The surface this binder covered was a patch of beta strands, bordered by a helix and running out into a loop near the end of the chain. It mixed charged side chains with aromatic and aliphatic ones, and belonged to a PPOX class F420-dependent oxidoreductase from Nitrososphaerota. The binder was a 117-residue nanobody, numbered here sequentially rather than by an antibody scheme.

Target sequence, possibly one domain of the protein: MEIPPEKKYIALKTFKKNGDGVVTPVWYVKEENSLWVTTRKKTAKVKRIRNNNKVQIAISDFSGNPKGQWFYGIAKIVEGDVAKRAIRLRNKKYGFMSKVVSLFSSSKGDYVVYHIEDEFQDK

Starting nanobody: DVQLVESGGGVVQPGGSLRLSCVASGYTSRFWLMGWYRQAPGKEREKVAHIYDDGDTRYADSAKGRFTISRDESKNTVYLQMNSLRPEDTAAYYCRANAVDDFRAYWGQGTLVTVSS

The predicted pose of the binder on its target:
């Protein structure tokens, strides 16, 4: 997927059980051809991804308004050292703001890290 | 230096089976994702199957029900069992592995699979 590594936000579309899409703005890291998203464990998007791991991604502004085309992806929770590396890269990218968010968020619950890659194509 | 070496390719009749192997050698970094890709002449390289270090798998629709990816974590080896092979499965098959330490993707040189009667 053609997502530039230097932008601040992606719009992450996740799907309810009935098929309706819900769009949220999130921070991301791009490494190779993959996206990495760290988000709070106790959120509706995490529950939606557990039921349906297909996602859609677009570059966005702070409010989640898409600024380009949508790409189709598949999300996977990663743990251990790979998740720790993704978090370190997020902290490098977002600097002081990531430290502020971490302080408030770590007192409120655990995080999950997603690896997001292009959906498998049959053509 | 990490080096991935594929083996197990060959010529087989339609309906036949092949088992591909890919062994990581040299630098022994841990791999959180391993997989198989293929490229037919004149076509783009496409994903066939992935396996994560927790055993979770993903398959292209064209591979589902016919191909099985598996992994031997103790040897940094990934396998692709290919059953019910068809002429459209003819391609060079490439192993890919993503390392934990740097997220880099490492690629094998490929092994040729030809399905013809």
């Amino acid at each position: 997927m053609e997502i530039p590594p230097e932008k601040k936000y992606i719009a992450l579309k996740t799907f309810k059980k009935n098929g309706d899409g819900v769009v949220t703005p999130v921070w991301y890291v791009k490494e190779e051809n993959s996206l990495w998203v760290t988000t709070r464990k106790k959120t509706a998007k995490v529950k939606r991804i557990r039921n349906n791991n297909k996602v859609q991604i677009a570059i966005s502004d702070f409010s989640g308004n898409p600024k380009g085309q949508w790409f189709y992806g598949i999300a996977k929770i990663v743990e251990g050292d790979v998740a720790k590396r993704a978090i370190r890269l997020r902290n490098k990218k977002y600097g002081f703001m990531s430290k502020v968010v971490s302080l408030f968020s770590s007192s409120k619950g655990d995080y999950v890290v997603y690896h997001i890659e292009d959906e498998f194509q049959d053509k | 230096d990490v080096q991935l070496v594929e083996s197990g390719g060959g010529v087989v009749q339609p309906g036949g089976s092949l088992r591909l192997s890919c062994v990581a050698s040299g630098y022994t970094s841990r791999f959180w994702l391993m997989g198989w890709y293929r490229q037919a002449p004149g076509k783009e390289r496409e994903k066939v199957a992935h396996i994560y270090d927790d055993g979770d798998t993903r398959y292209a629709d064209s591979a589902k029900g016919r191909f099985t990816i598996s992994r031997d974590e103790s040897k940094n080896t990934v396998y692709l069992q290919m059953n019910s092979l068809r002429p459209e499965d003819t391609a060079a098959y490439y192993c890919r592995a993503n390392a934990v330490d740097d997220f880099r993707a490492y690629w094998g040189q490929g092994t040729l699979v030809t399905v013809s009667s």

All structures were modelled, and every effect on binding comes from a computed interface score, not an experiment. Each variant was built on the best design so far, called the parent, and compared with it.

The first substitution, D to N at position 54 in CDR2, was predicted to be very harmful. The binder's D54 had formed a salt bridge with the target's K76, which the neutral amide hardly reached. A new salt bridge elsewhere, from binder R96 to target E117, did not compensate, suggesting that the negative charge beside K76 mattered.

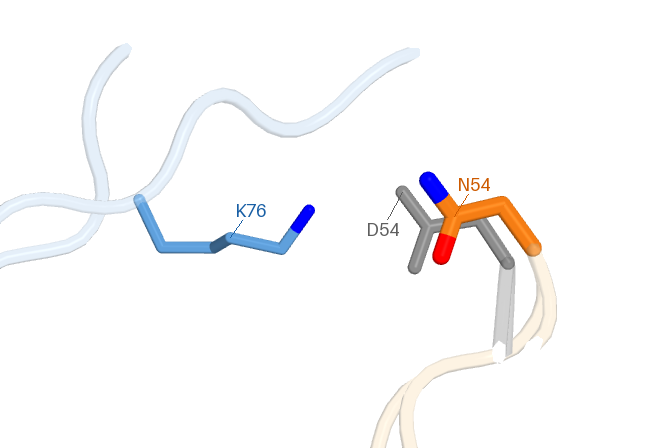
D to N at position 54 beside target K76, with the old side chain gray, the new one orange and target residues blue. In every panel, a dashed line is a polar contact in that particular model; a bond that most other predictions lack is treated as absent in the text.

Y to F at position 59, also in CDR2, was predicted to be harmless, with no real gain. Either ring only grazed the target's F120, so the hydroxyl probably had little to do there. The parent stayed.

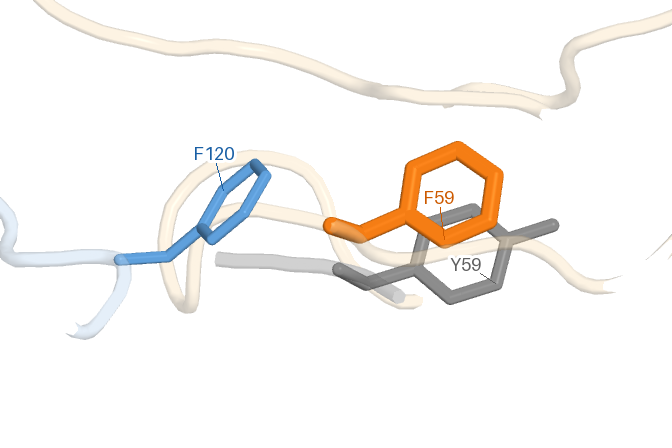
Y to F at position 59, with target F120.

With Y to D at position 52 in CDR2, the variant was far inferior by the score. The tyrosine had rested against the target's K76 and hydrogen bonded to its H115 and E117. Aspartate might seem a good partner for a lysine, but it is short and has no ring, and the binder could no longer be placed reliably.

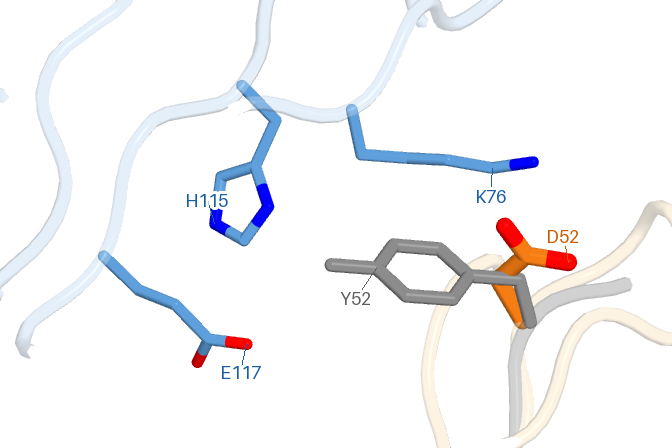
Y to D at position 52, laid onto the parent's pose, with target K76, H115 and E117.

R to F at position 58 in CDR2 was predicted to be helpful, and this variant became the parent. The arginine had lain against the target's I74 and F120. Phenylalanine kept both and added K76, plausibly because a nonpolar ring suits those residues and the lysine's hydrocarbon stem. The target's E117 also changed partners, losing hydrogen bonds from binder H50 and Y52 and gaining a salt bridge from R96.

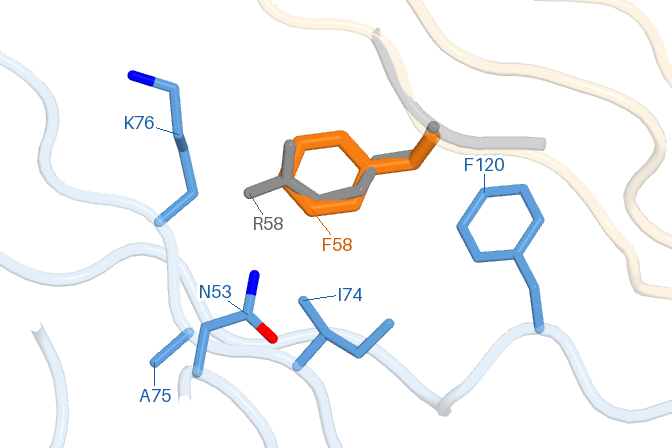
R to F at position 58, with target residues including I74, K76 and F120.

The score put the next variant, Y to L at position 52, far below its parent. Here the tyrosine packed against the target's K76 and H115 and hydrogen bonded to the latter. Leucine gave no dependable binding pose, so hydrophobicity alone was apparently not enough.

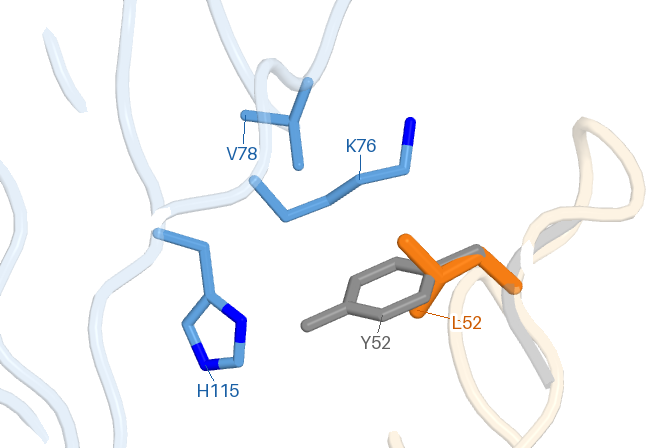
Y to L at position 52, laid onto the parent's pose, with target K76, V78 and H115.

F to H at position 58 was inferior by the score. Histidine still met the target's I74 and F120 but lost K76. A smaller, more polar ring probably covered this nonpolar spot less well.

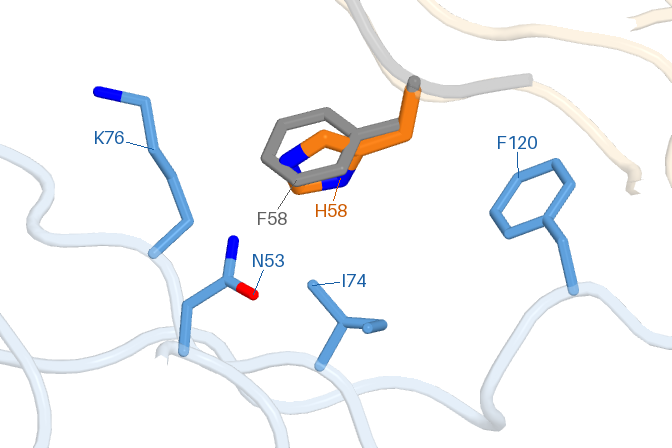
F to H at position 58, with target residues including I74, K76 and F120.

In CDR3, D to K at position 101 left the score essentially unchanged and was not kept. Both residues hydrogen bonded to the target's R85 through their own backbone, which would explain why even a charge reversal was tolerated.

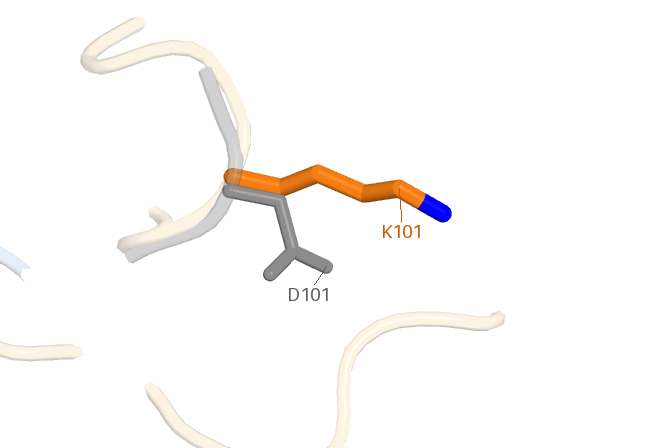
D to K at position 101, with no target residue near enough to be drawn.

Y to W at position 52 was predicted to do great harm. Tryptophan stayed against the target's K76 but lost both the packing and the hydrogen bond with H115. The binder's H50 and F58 also came away from target F120, and F58 from K76, as though the larger ring had disturbed its neighbors.

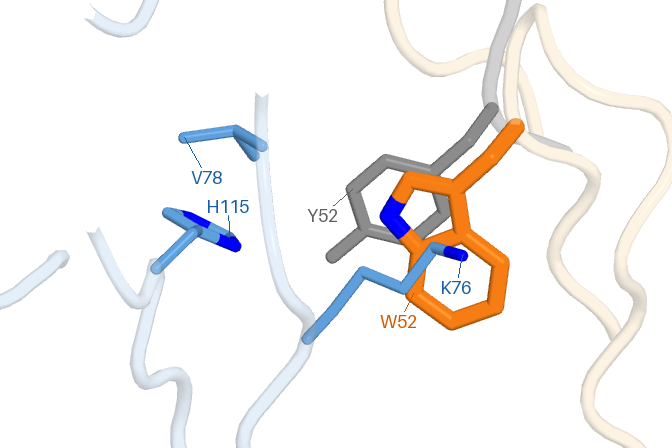
Y to W at position 52, with target K76, V78 and H115.

One variant combined two CDR3 substitutions, R to Y at position 96 and V to D at position 100, and was far inferior by the score. No trustworthy pose emerged. The first removed the salt bridge to the target's E117, while the second put an acid where valine had touched the target's acidic D81. Either could have been responsible.

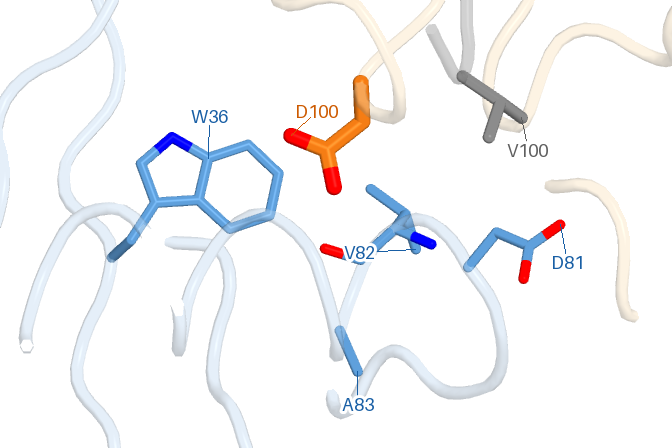
V to D at position 100, laid onto the parent's pose, with target W36, D81, V82 and A83.

Y to D at position 52, now on the parent carrying F58, was again predicted to be very harmful. With the ring against the target's K76 and H115 gone, the pose once more became uncertain. Since acidic, aliphatic and larger aromatic replacements had all fared badly, the site seemed to need tyrosine's particular size and hydroxyl.

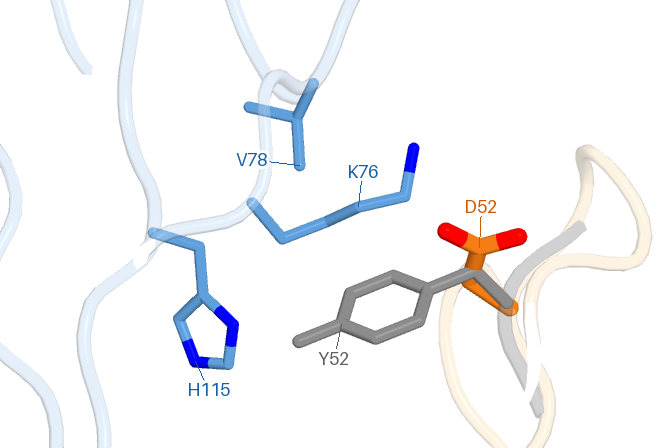
Y to D at position 52, laid onto the pose of the F58 parent, with target K76, V78 and H115.

W to F at position 32 in CDR1 was superior by the score and was carried forward. Both rings packed against the target's W36, V82 and H115. The smaller one may have fitted more comfortably, but the contacts themselves did not explain the gain.

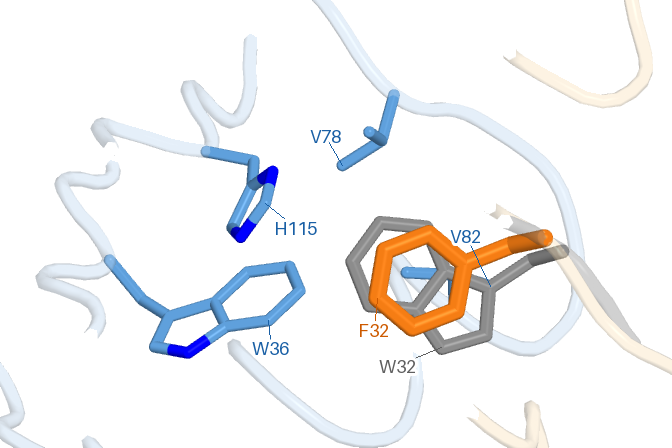
W to F at position 32, with target W36, V78, V82 and H115.

Together, L to Y at position 33 in CDR1 and D to S at position 101 were predicted to be helpful, and both entered the parent. Leucine had scarcely reached the target's H115 and E117, whereas tyrosine packed against both. Serine kept the backbone hydrogen bond to target R85.

The contacts around the target's terminal loop changed too. Its F120 lost packing with binder K47, H50 and F58, while the nanobody framework gained three contacts: Y37 against target D122, a salt bridge from R45 to the same residue, and a hydrogen bond from E44 to target Q121. The tyrosine was a tempting explanation, but the pair could not show which substitution earned the gain.

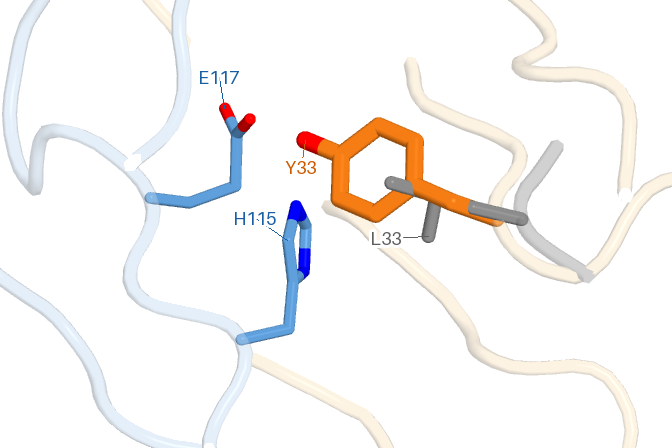
L to Y at position 33, with target H115 and E117.

Y to I at position 33 was inferior by the score. Like the original leucine, isoleucine made only glancing contact with the target's H115 and E117. The new framework contacts vanished and the packing on target F120 returned. Because the binder's S101 was still present, this supported a role for the tyrosine itself.

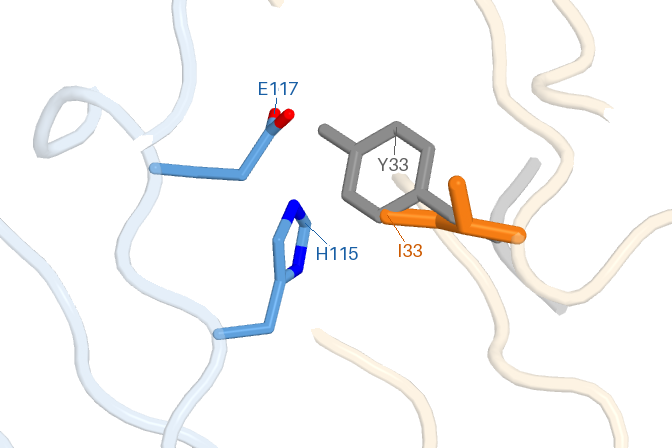
Y to I at position 33, with target H115 and E117.

For Y to D at position 33, the predicted harm was severe, and the model settled on no reliable pose. Aspartate removed the ring and would have brought a negative charge close to the target's E117, a likely source of repulsion.

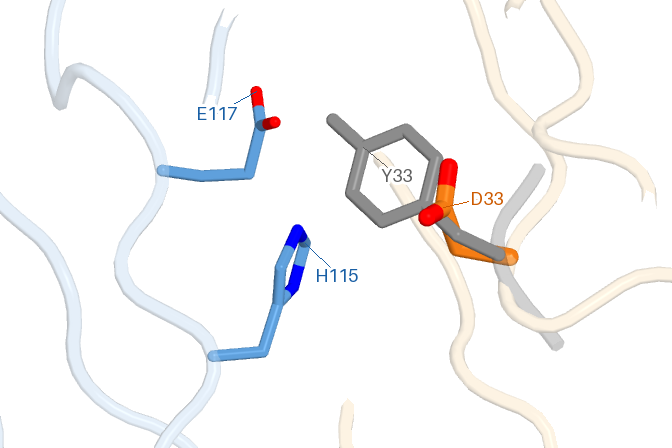
Y to D at position 33, laid onto the parent's pose, with target H115 and E117.

F to N at position 58 scored far below the parent. By now the phenylalanine lay against the target's I74 and E119, and the small polar asparagine kept only I74. The contacts from binder Y37, E44 and R45 to the terminal loop were lost as well, hinting that the ring helped support that arrangement.

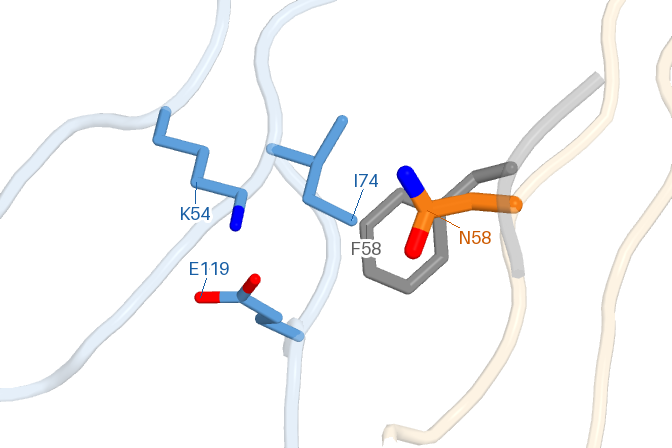
F to N at position 58, with target K54, I74 and E119.

Pairing F to H at position 58 with R to K at position 96 was predicted to be very harmful. Histidine held the target's I74 but not E119, lysine fell short of arginine's salt bridge to target E117, and the same three framework contacts disappeared. Histidine had already scored poorly in an earlier parent, so the lysine's share was unclear.

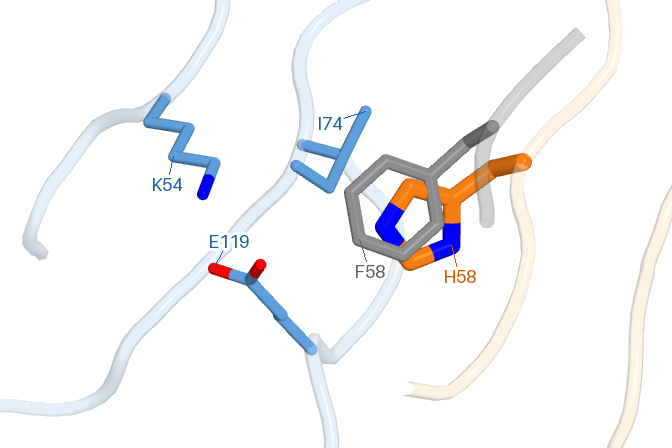
F to H at position 58, with target K54, I74 and E119.

The variant with R to P at position 96 and F to E at position 103, both in CDR3, was far inferior by the score and could not be docked with confidence. Proline removed the salt bridge to the target's E117 and would restrict the backbone. Glutamate put a charge where the ring had nestled among target E31, W36, V82, R85, A86 and L89, a largely nonpolar pocket. Their effects could not be separated.

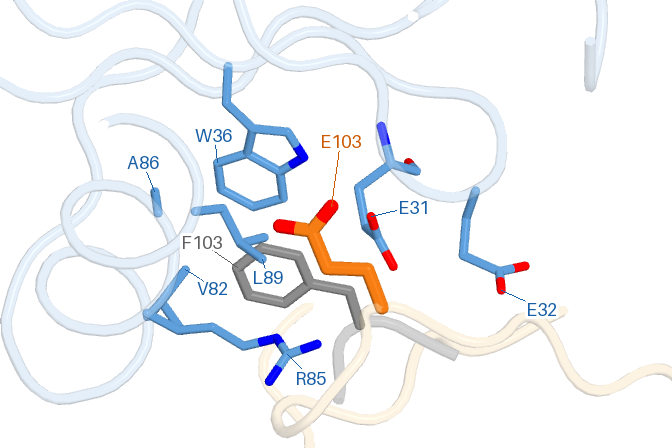
F to E at position 103, laid onto the parent's pose, with target residues including W36, V82, A86 and L89.

F to Y at position 58 was predicted to be harmful. Tyrosine kept the packing against the target's I74 and E119 and even added a hydrogen bond to E119. However, binder R45 lost its salt bridge to target D122, and binder H50 left I74. Accommodating the hydroxyl may have cost more than the new bond returned.

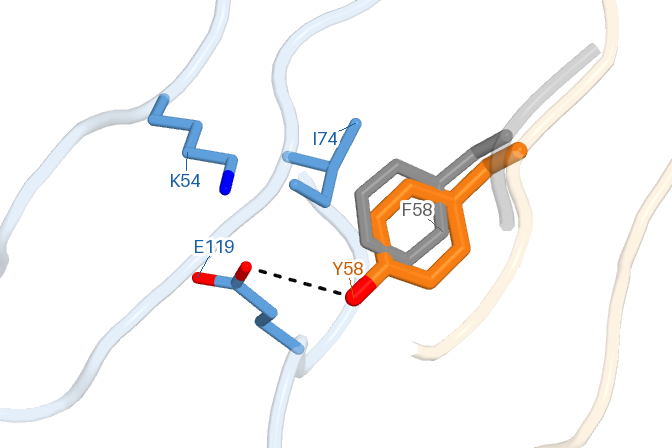
F to Y at position 58, with target K54, I74 and E119.

The best design overall therefore carried four substitutions: W to F at position 32, L to Y at position 33, R to F at position 58 and D to S at position 101. It was far superior to the start by the score, and its interface was predicted with confidence.

Final nanobody: DVQLVESGGGVVQPGGSLRLSCVASGYTSRFFYMGWYRQAPGKEREKVAHIYDDGDTFYADSAKGRFTISRDESKNTVYLQMNSLRPEDTAAYYCRANAVSDFRAYWGQGTLVTVSS

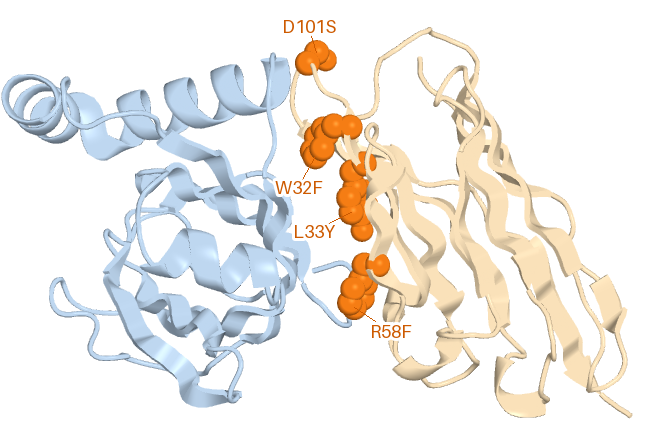
The final complex, with the target pale blue, the binder pale orange and the side chains that differ from the start as orange spheres.

For this target, the predictions favored well-fitted aromatic rings flanked by complementary charges. On the binder, that meant phenylalanine at 32 against target W36 and V82, tyrosine at 33 against H115 and E117, tyrosine at 52 against K76 and H115, and phenylalanine at 58 against I74. They also favored keeping an acid at 54 for the target's K76. The binder's R96, paired with target E117, V100 beside D81, and F103 in the pocket by the helix looked worth preserving, though they were only changed in double substitutions. Binder positions 59 and 101 tolerated what was tried.

The predictions argued against short or aliphatic side chains at 33 and 52, tryptophan at 32 or 52, and polar groups at 58, even one offering an extra hydrogen bond.